Substitutions in a minibinder against a Bacillota excisionase family DNA-binding protein

Target sequence: MRQLRTDEKLLLSVEEAASLLGLSRSKFYLELDKGTFLSVRVGRSRRVPRQWLEDWVQGQIDHAQDRR

Starting minibinder, 90 residues: MTERESLDEFERLLDEIEPRAERGEISEELLRRFFSALSKLHRAFPGSRLERRARHLVGIGVRIAEALLAARDPRGHIERARQVVRQLRQ

Computed backbone of the complex, before any changes:
Amino acid sequence: MRQLRTDEKLLLSVEEAASLLGLSRSKFYLELDKGTFLSVRVGRSRRVPRQWLEDWVQGQIDHAQDRR
Amino acid sequence: MTERESLDEFERLLDEIEPRAERGEISEELLRRFFSALSKLHRAFPGSRLERRARHLVGIGVRIAEALLAARDPRGHIERARQVVRQLRQ
Repeated sequence: MRQLRTDEKLLLSVEEAASLLGLSRSKFYLELDKGTFLSVRVGRSRRVPRQWLEDWVQGQIDHAQDRR
Repeated sequence: MTERESLDEFERLLDEIEPRAERGEISEELLRRFFSALSKLHRAFPGSRLERRARHLVGIGVRIAEALLAARDPRGHIERARQVVRQLRQ
């Protein structure tokens, strides 16, 4: 089974995901432990599907706007 | 998307994934669709009496994705996922 290429950033590193949210790596790991974000393991590394991060962000935007 | 609709989409993707995984033919597009289906499941059940079972299903879905990314056989996880889908449908 051939491993998928990631040149379009299907999967982000934890550092990349944390940076997009303006969080430290440590803070992002705390949120992972809480179940706020989901992740997958690829070999020895942990990755975050870009889709899951984008969906979480969109949900936060929608929530803030609905509070009006 | 309703709980039922999220389960239907997830189960259909399992049916698409299983034969392709056997042939080593998992595309990036299929993985994106699978990740999207998992995201929908993850968000469809909070507050539901089925939430714990749905979280379990999402966890199995993560293991399926990990197996595919590692070029490992996902079939044991797929069968387990199907069992949980049946439980969620009652």

The site on the target combined a helical face (Gln51, Trp52, Asp55, Trp56, His63), a strand (Val40, Arg41, Val42) and loop residues including Leu10, Leu11, Leu38 and Pro49. All structures were modeled, so every effect on binding is a prediction rather than a measurement.

The starting binder engaged this surface through helices 2 and 3. From helix 2, Leu31 and Arg32 rested on target Leu10, while Phe35 sat among target Leu10, Leu11, Pro49 and Trp52. Binder Leu38 lay against target Trp52, binder Ser39 hydrogen-bonded to target Asp55, and binder His42 met target Leu38. From helix 3, Glu66 lay along target Val40 and Arg41 and hydrogen-bonded to the Arg41 backbone, and Leu69 covered target Leu11 and Val40. Each trial made substitutions in the reference, meaning the best binder so far, and was compared with it.

In trial 1, Ser27 to Trp with Phe35 to Tyr reduced predicted binding. Loop residue Ser27 had no lasting target contact, and the tryptophan only grazed target Gln3. Tyr35 kept the neighbors of the phenylalanine and its backbone hydrogen bond to target Trp52. The added hydroxyl may have suited this nonpolar patch poorly, but the contacts showed no clear cause. The starting design remained the reference.

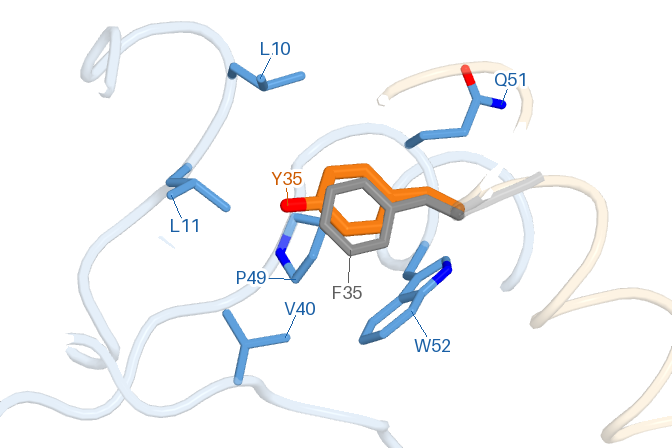
Phe35 to Tyr, with the old side chain in gray, the new one in orange, and target residues including Leu10, Leu11, Pro49 and Trp52 in blue. Only one of the repeated predictions is pictured each time, with dashes for its possible hydrogen bonds; the description keeps to bonds found in a majority of the models.

Trial 2 was Ala65 to Glu with Ala71 to Glu, and the computed call was worse. Position 65, in helix 3, brushed target Val40 before and after, while Glu71, in a loop, came just within reach of target Met1. A carboxylate beside a valine could lose hydration without gaining a partner, though such faint contacts explained little.

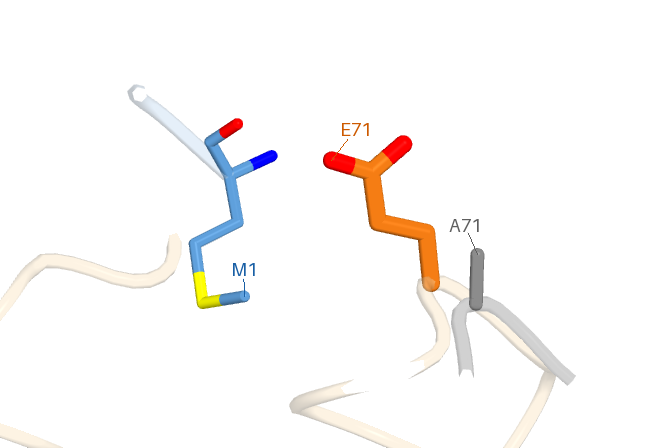
Ala71 to Glu beside target Met1.

Carrying Gly61 to Ala and Leu69 to Lys, the modeled complex of trial 3 appeared far less stable than the reference. Both positions lay in helix 3, where Gly61 had no persistent target contact and Leu69 covered target Leu11 and Val40. The variant could not be placed reliably. Putting a charge on that hydrophobic surface was a plausible cause, although the alanine could also have contributed.

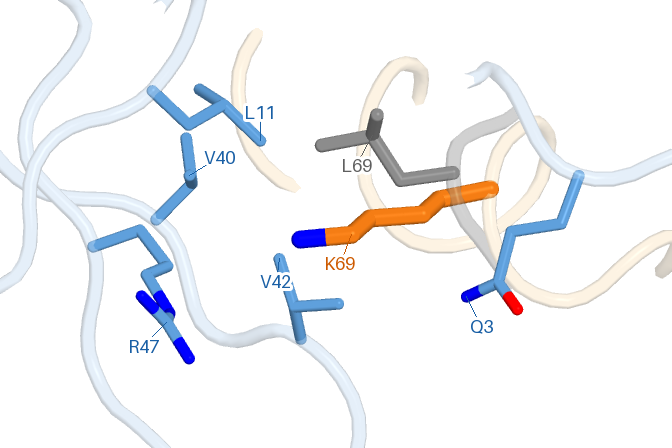
Leu69 to Lys, overlaid on the reference pose near target Leu11, Val40 and Val42.

Trial 4 set Arg43 to Asn and Glu66 to Tyr against the reference, with a large predicted advantage to the reference. Arg43, in helix 2, had only skimmed target Asp55, whereas Glu66 had bonded to the target strand. No dependable binding arrangement emerged. A carboxylate is a good acceptor for an exposed backbone amide, and a bulky phenol may have been unable to reproduce that geometry.

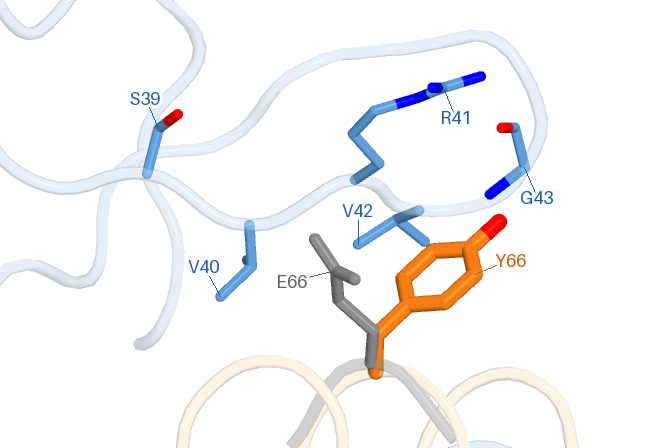
Glu66 to Tyr, overlaid on the reference pose beside target Val40, Arg41 and Val42.

In trial 5, His42 to Leu with Glu66 to Trp sharply reduced predicted binding. The pair replaced the helix 2 histidine resting on target Leu38 and the glutamate bonded to target Arg41. The position of the binder became uncertain, so no new contacts could be assigned and neither substitution could be singled out.

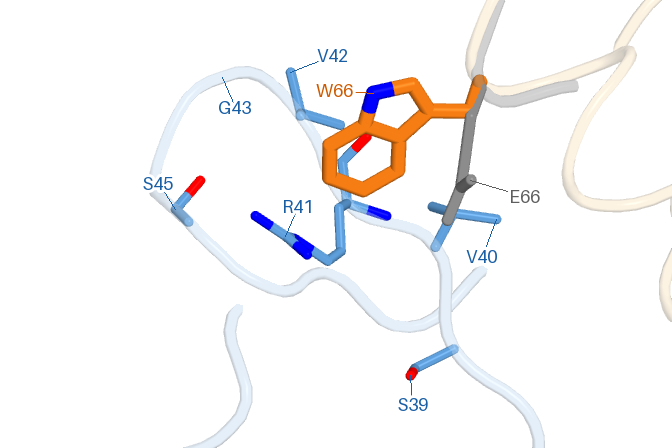
Glu66 to Trp, superimposed on the reference pose near target Val40, Arg41, Val42 and Gly43.

Trial 6 was Glu66 to Met alone, and the computed call was far worse. Methionine is flexible and similar in length to glutamate, yet the model again failed to settle on a placement. This isolated the importance of position 66 and suggested that nonpolar contact with target Val40 and Arg41 could not replace the polar link to the backbone.

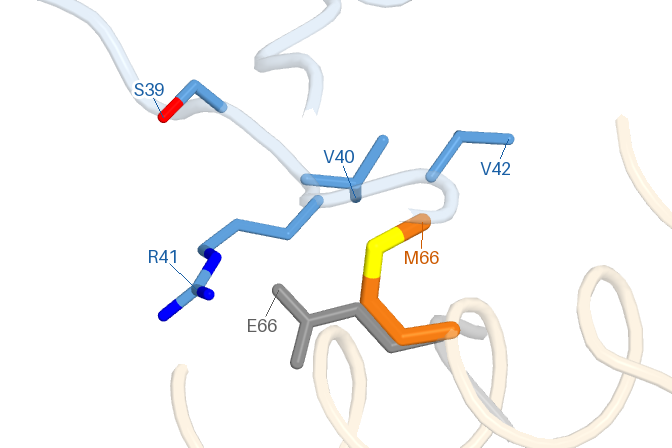
Glu66 to Met, superimposed on the reference pose beside target Ser39, Val40, Arg41 and Val42.

With Arg72 to Pro and Glu79 to Asp, the modeled complex of trial 7 appeared less stable than the reference. Neither loop position 72 nor helix 4 position 79 held a target contact before or after, so the interface offered no explanation. Proline restricts the backbone and aspartate favors helices less than glutamate, which made an effect on the binder's own fold possible.

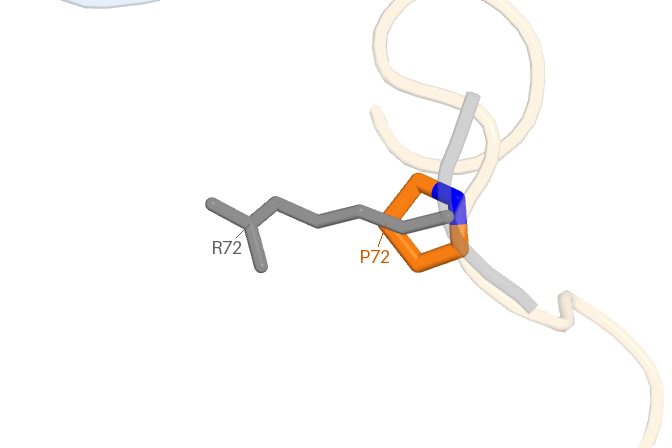
Arg72 to Pro, with no target residue near enough to be drawn.

Trial 8 compared Glu28 to Asp and Ala71 to Met with the reference and gave a tie in predicted binding. Glu28, in helix 2, had lightly touched target Glu8 and Leu10, and the shorter aspartate grazed only Leu10. Position 71 engaged the target with neither side chain. These peripheral changes seemed tolerated but were not carried forward.

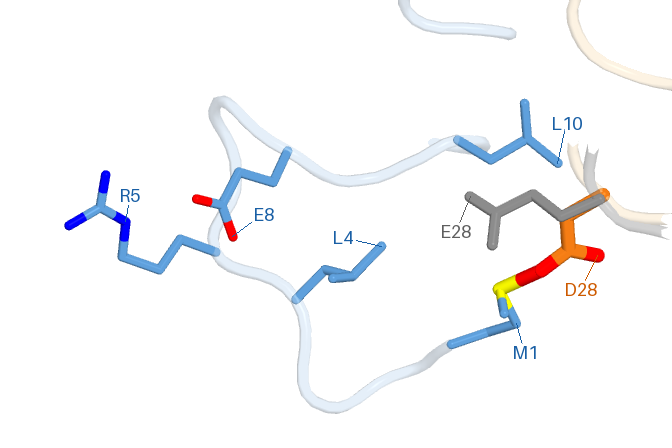
Glu28 to Asp near target Arg5, Glu8 and Leu10.

In trial 9, Phe35 to Tyr with Glu66 to Ala lowered predicted binding. Tyr35 kept target Pro49 and Trp52 but exchanged Leu10 and Leu11 for Gln51, and binder Leu31 also came off target Leu10. Ala66 scarcely reached the target strand and lost the hydrogen bond. Both helices thus gave up contacts, although a defined pose survived, perhaps because alanine was easier to accommodate than tyrosine, tryptophan or methionine.

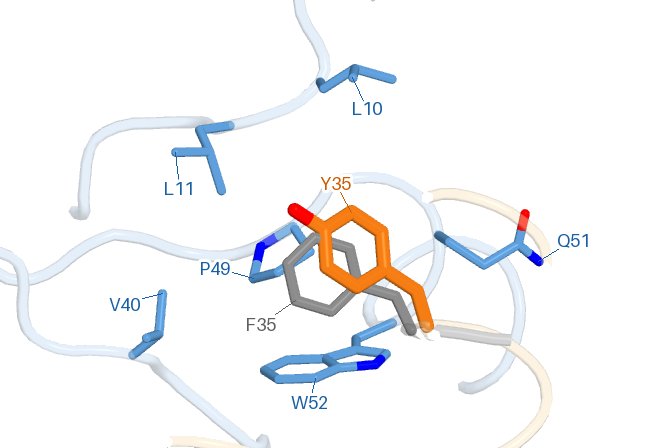
Phe35 to Tyr among target Leu10, Leu11, Pro49, Gln51 and Trp52.

Trial 10 was Ile17 to Leu with Phe35 to Leu, and the computed call was no appreciable difference. Position 17, in helix 1, stayed out of the interface. Leu35 lost target Leu11 but retained Leu10, Pro49 and Trp52, along with the backbone hydrogen bond. The patch apparently accepted an aliphatic side chain in place of the ring. The reference was unchanged.

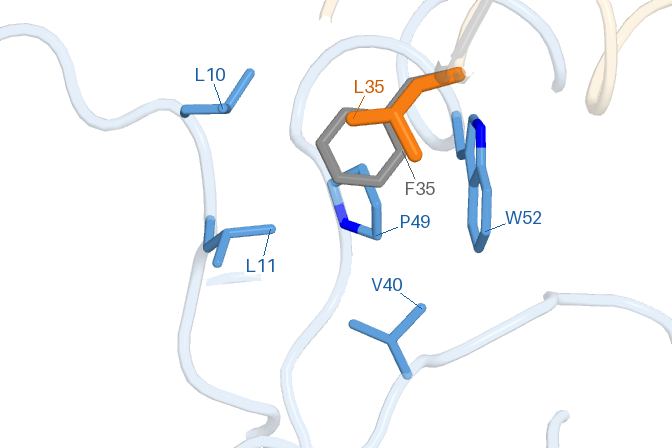
Phe35 to Leu among target Leu10, Leu11, Pro49 and Trp52.

Carrying Ser39 to Phe and Glu66 to Lys, the modeled complex of trial 11 appeared less stable than the reference. Phe39 replaced the hydrogen bond to target Asp55 with packing against Trp52, Asp55 and Trp56. Lys66 still bonded to the target Arg41 backbone but no longer lay snugly along the strand. The binder shifted, its Ser36 gaining a hydrogen bond to target Asp55 and its Arg32 leaving target Leu10. Either the added bulk or the reversed charge could have driven the move.

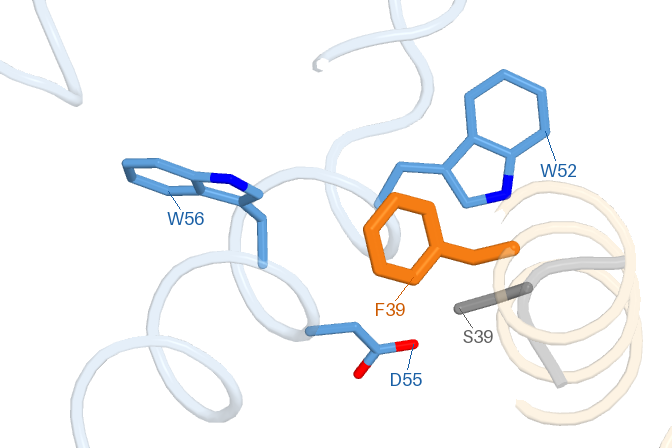
Ser39 to Phe beside target Trp52, Asp55 and Trp56.

Trial 12 set Ser39 to Ala and Val62 to Ala against the reference, and the predicted advantage went to the variant. Ala39 gave up the hydrogen bond to target Asp55 and settled against Trp52. In helix 3, Val62 had skimmed target Ser39, Val40 and Trp52, while Ala62 skimmed target Leu38, Ser39 and Val40. Binder Arg32 left target Leu10. A helix-favoring methyl against the indole may have outweighed the lost bond, or the smaller residue at 62 may have eased the fit. Both substitutions entered the new reference.

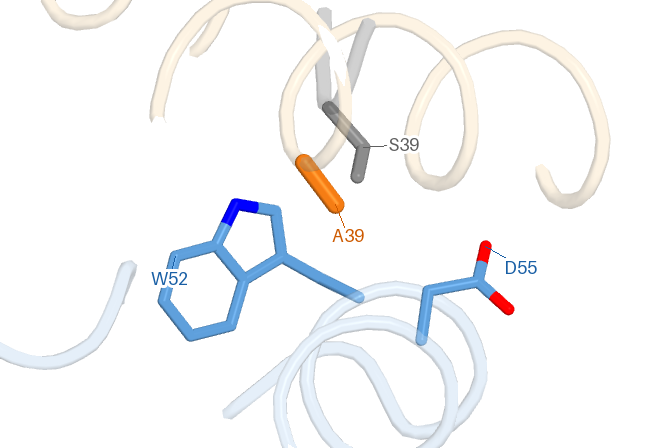
Ser39 to Ala beside target Trp52 and Asp55.

In trial 13, Arg32 to Phe with Arg55 to Thr weakened predicted binding. In the reference, Arg32 hydrogen-bonded to the backbone of target Glu8 and leaned on Gln51. Phenylalanine met target Leu10 and Gln51, but its ring could not supply that bond. In helix 3, Thr55 lost the arginine's faint contact with target Gly35. The missing hydrogen bond was a possible cause, and the pair was dropped.

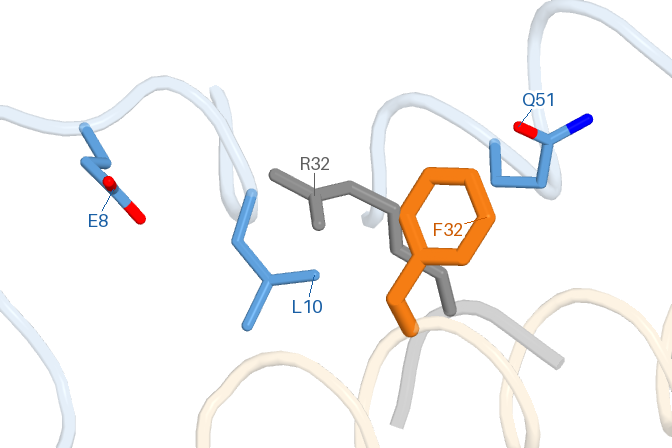
Arg32 to Phe near target Glu8, Leu10 and Gln51.

Trial 14 was Lys40 to His with Arg80 to Glu, and the computed call was better. Lys40, in helix 2, had made no regular target contact, and the histidine only brushed target Asp55. Position 80, in helix 4, remained outside the interface. These contacts did not account for the gain. Both substitutions were carried forward.

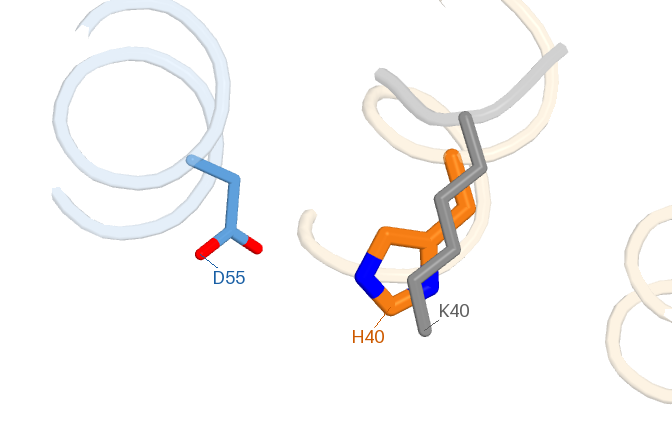
Lys40 to His near target Asp55.

With Arg43 to Gly alone, the modeled complex of trial 15 appeared more stable than the reference. The arginine had been lying against target Gly59, whereas the glycine made only glancing contact with target His63. Removing a long side chain may have let helix 2 sit more comfortably along the target helix, despite the usual cost of glycine to helical structure. This variant became the reference.

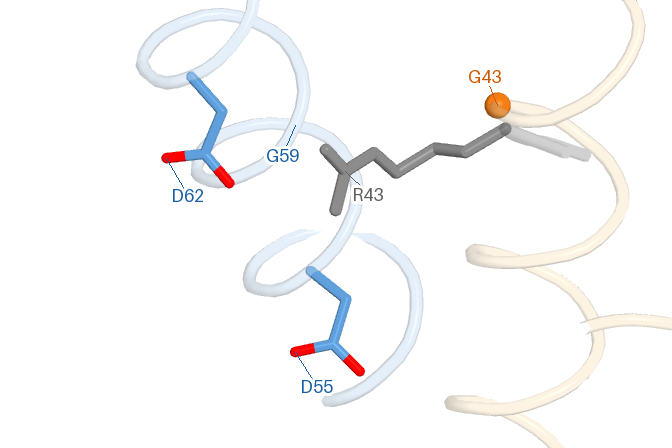
Arg43 to Gly near target Asp55, Gly59 and Asp62.

Trial 16 weighed Ala39 to Gly and His40 to Glu against the reference, with a large predicted advantage to the reference. Ala39 had rested on target Trp52 and Asp55, but glycine hardly reached Trp52, and Glu40 lost the histidine's light touch on Asp55. The missing methyl, a further glycine in helix 2 and a negative charge near an acidic surface could each have contributed.

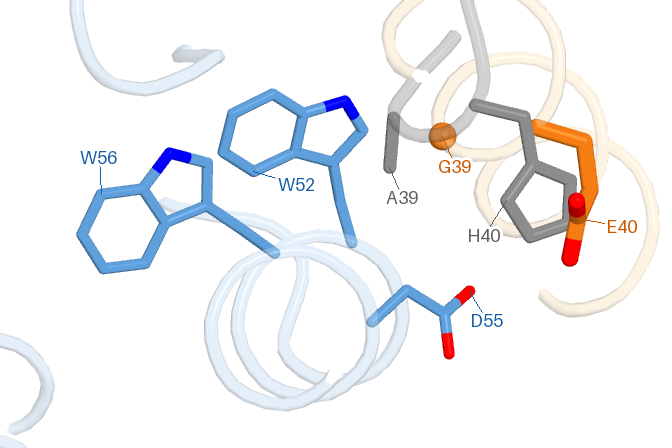
Ala39 to Gly and His40 to Glu near target Trp52, Asp55 and Trp56.

In trial 17, Ala39 to Asp reduced predicted binding. The aspartate still lay against target Trp52 and Asp55, but brought its charge close to that of Asp55, and binder Ser36 lost its hydrogen bond to that residue. Binder Phe35 gained contact with target Leu38 and a backbone hydrogen bond to Trp52, and binder Val58 also met Trp52. Repulsion between the carboxylates probably outweighed these additions.

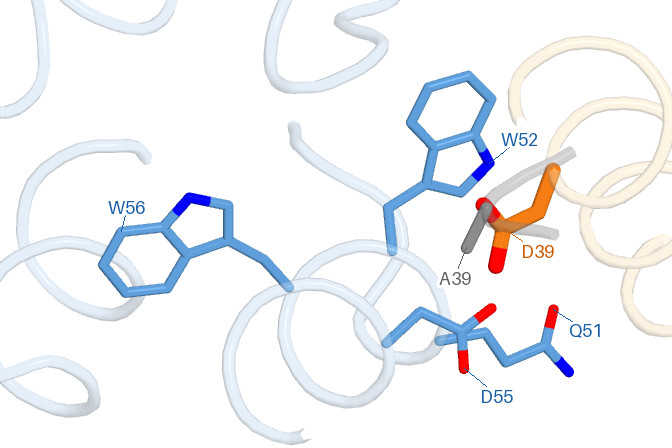
Ala39 to Asp beside target Gln51, Trp52, Asp55 and Trp56.

Trial 18 was Phe35 to Leu with Glu66 to Tyr, and the computed call was far worse. Phe35 had occupied the hydrophobic patch and Glu66 had held the target strand, but the variant had no trustworthy placement. Since Leu35 had been tolerated in trial 10, albeit in an earlier background, position 66 was the likelier cause.

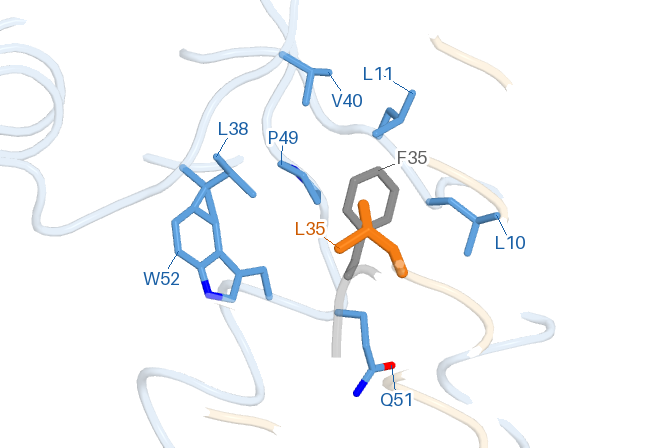
Phe35 to Leu near target Leu10, Leu11, Pro49 and Trp52.

The best design overall came from trial 15 and carried Ser39 to Ala, Lys40 to His, Arg43 to Gly, Val62 to Ala and Arg80 to Glu. It was predicted to bind far better than the start, and its interface was modeled with confidence.

Final sequence: MTERESLDEFERLLDEIEPRAERGEISEELLRRFFSALAHLHGAFPGSRLERRARHLVGIGARIAEALLAARDPRGHIEEARQVVRQLRQ

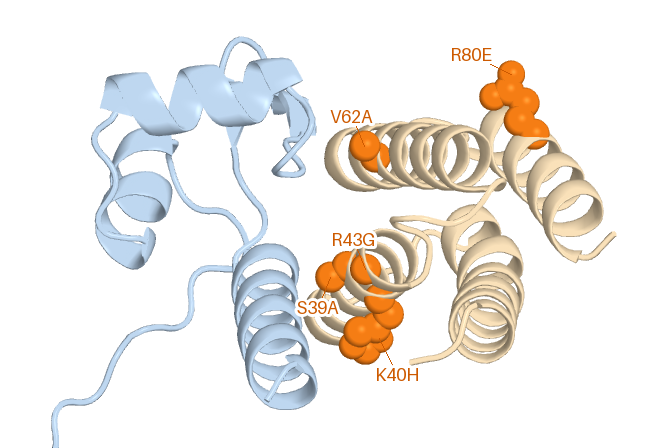
The whole final complex, with the target in pale blue, the binder in pale orange and the side chains that differ from the start as orange spheres.

Overall, the predictions favored a hydrophobic center with a polar anchor on the target strand. The anchor was binder Glu66, bonded to the target Arg41 backbone, and every variant that replaced it fared worse. The center was binder Phe35 among target Leu10, Leu11, Pro49 and Trp52, supported by binder Leu31 on target Leu10 and binder Leu69 on target Leu11. Leucine seemed acceptable at 35, whereas tyrosine there and lysine at 69 appeared only in losing pairs.

Along the target helix, the predictions favored small, uncharged binder residues: alanine at 39 against target Trp52 and Asp55, and glycine at 43, the only gain isolated by a single substitution. In the best design, binder Arg32, Ser36 and His42 completed this face by meeting target Gln51, Asp55 and Trp52, respectively. The models argued against aspartate at binder position 39 and, less certainly because the changes came in pairs, against glycine or phenylalanine at 39, glutamate at 40 and phenylalanine at 32.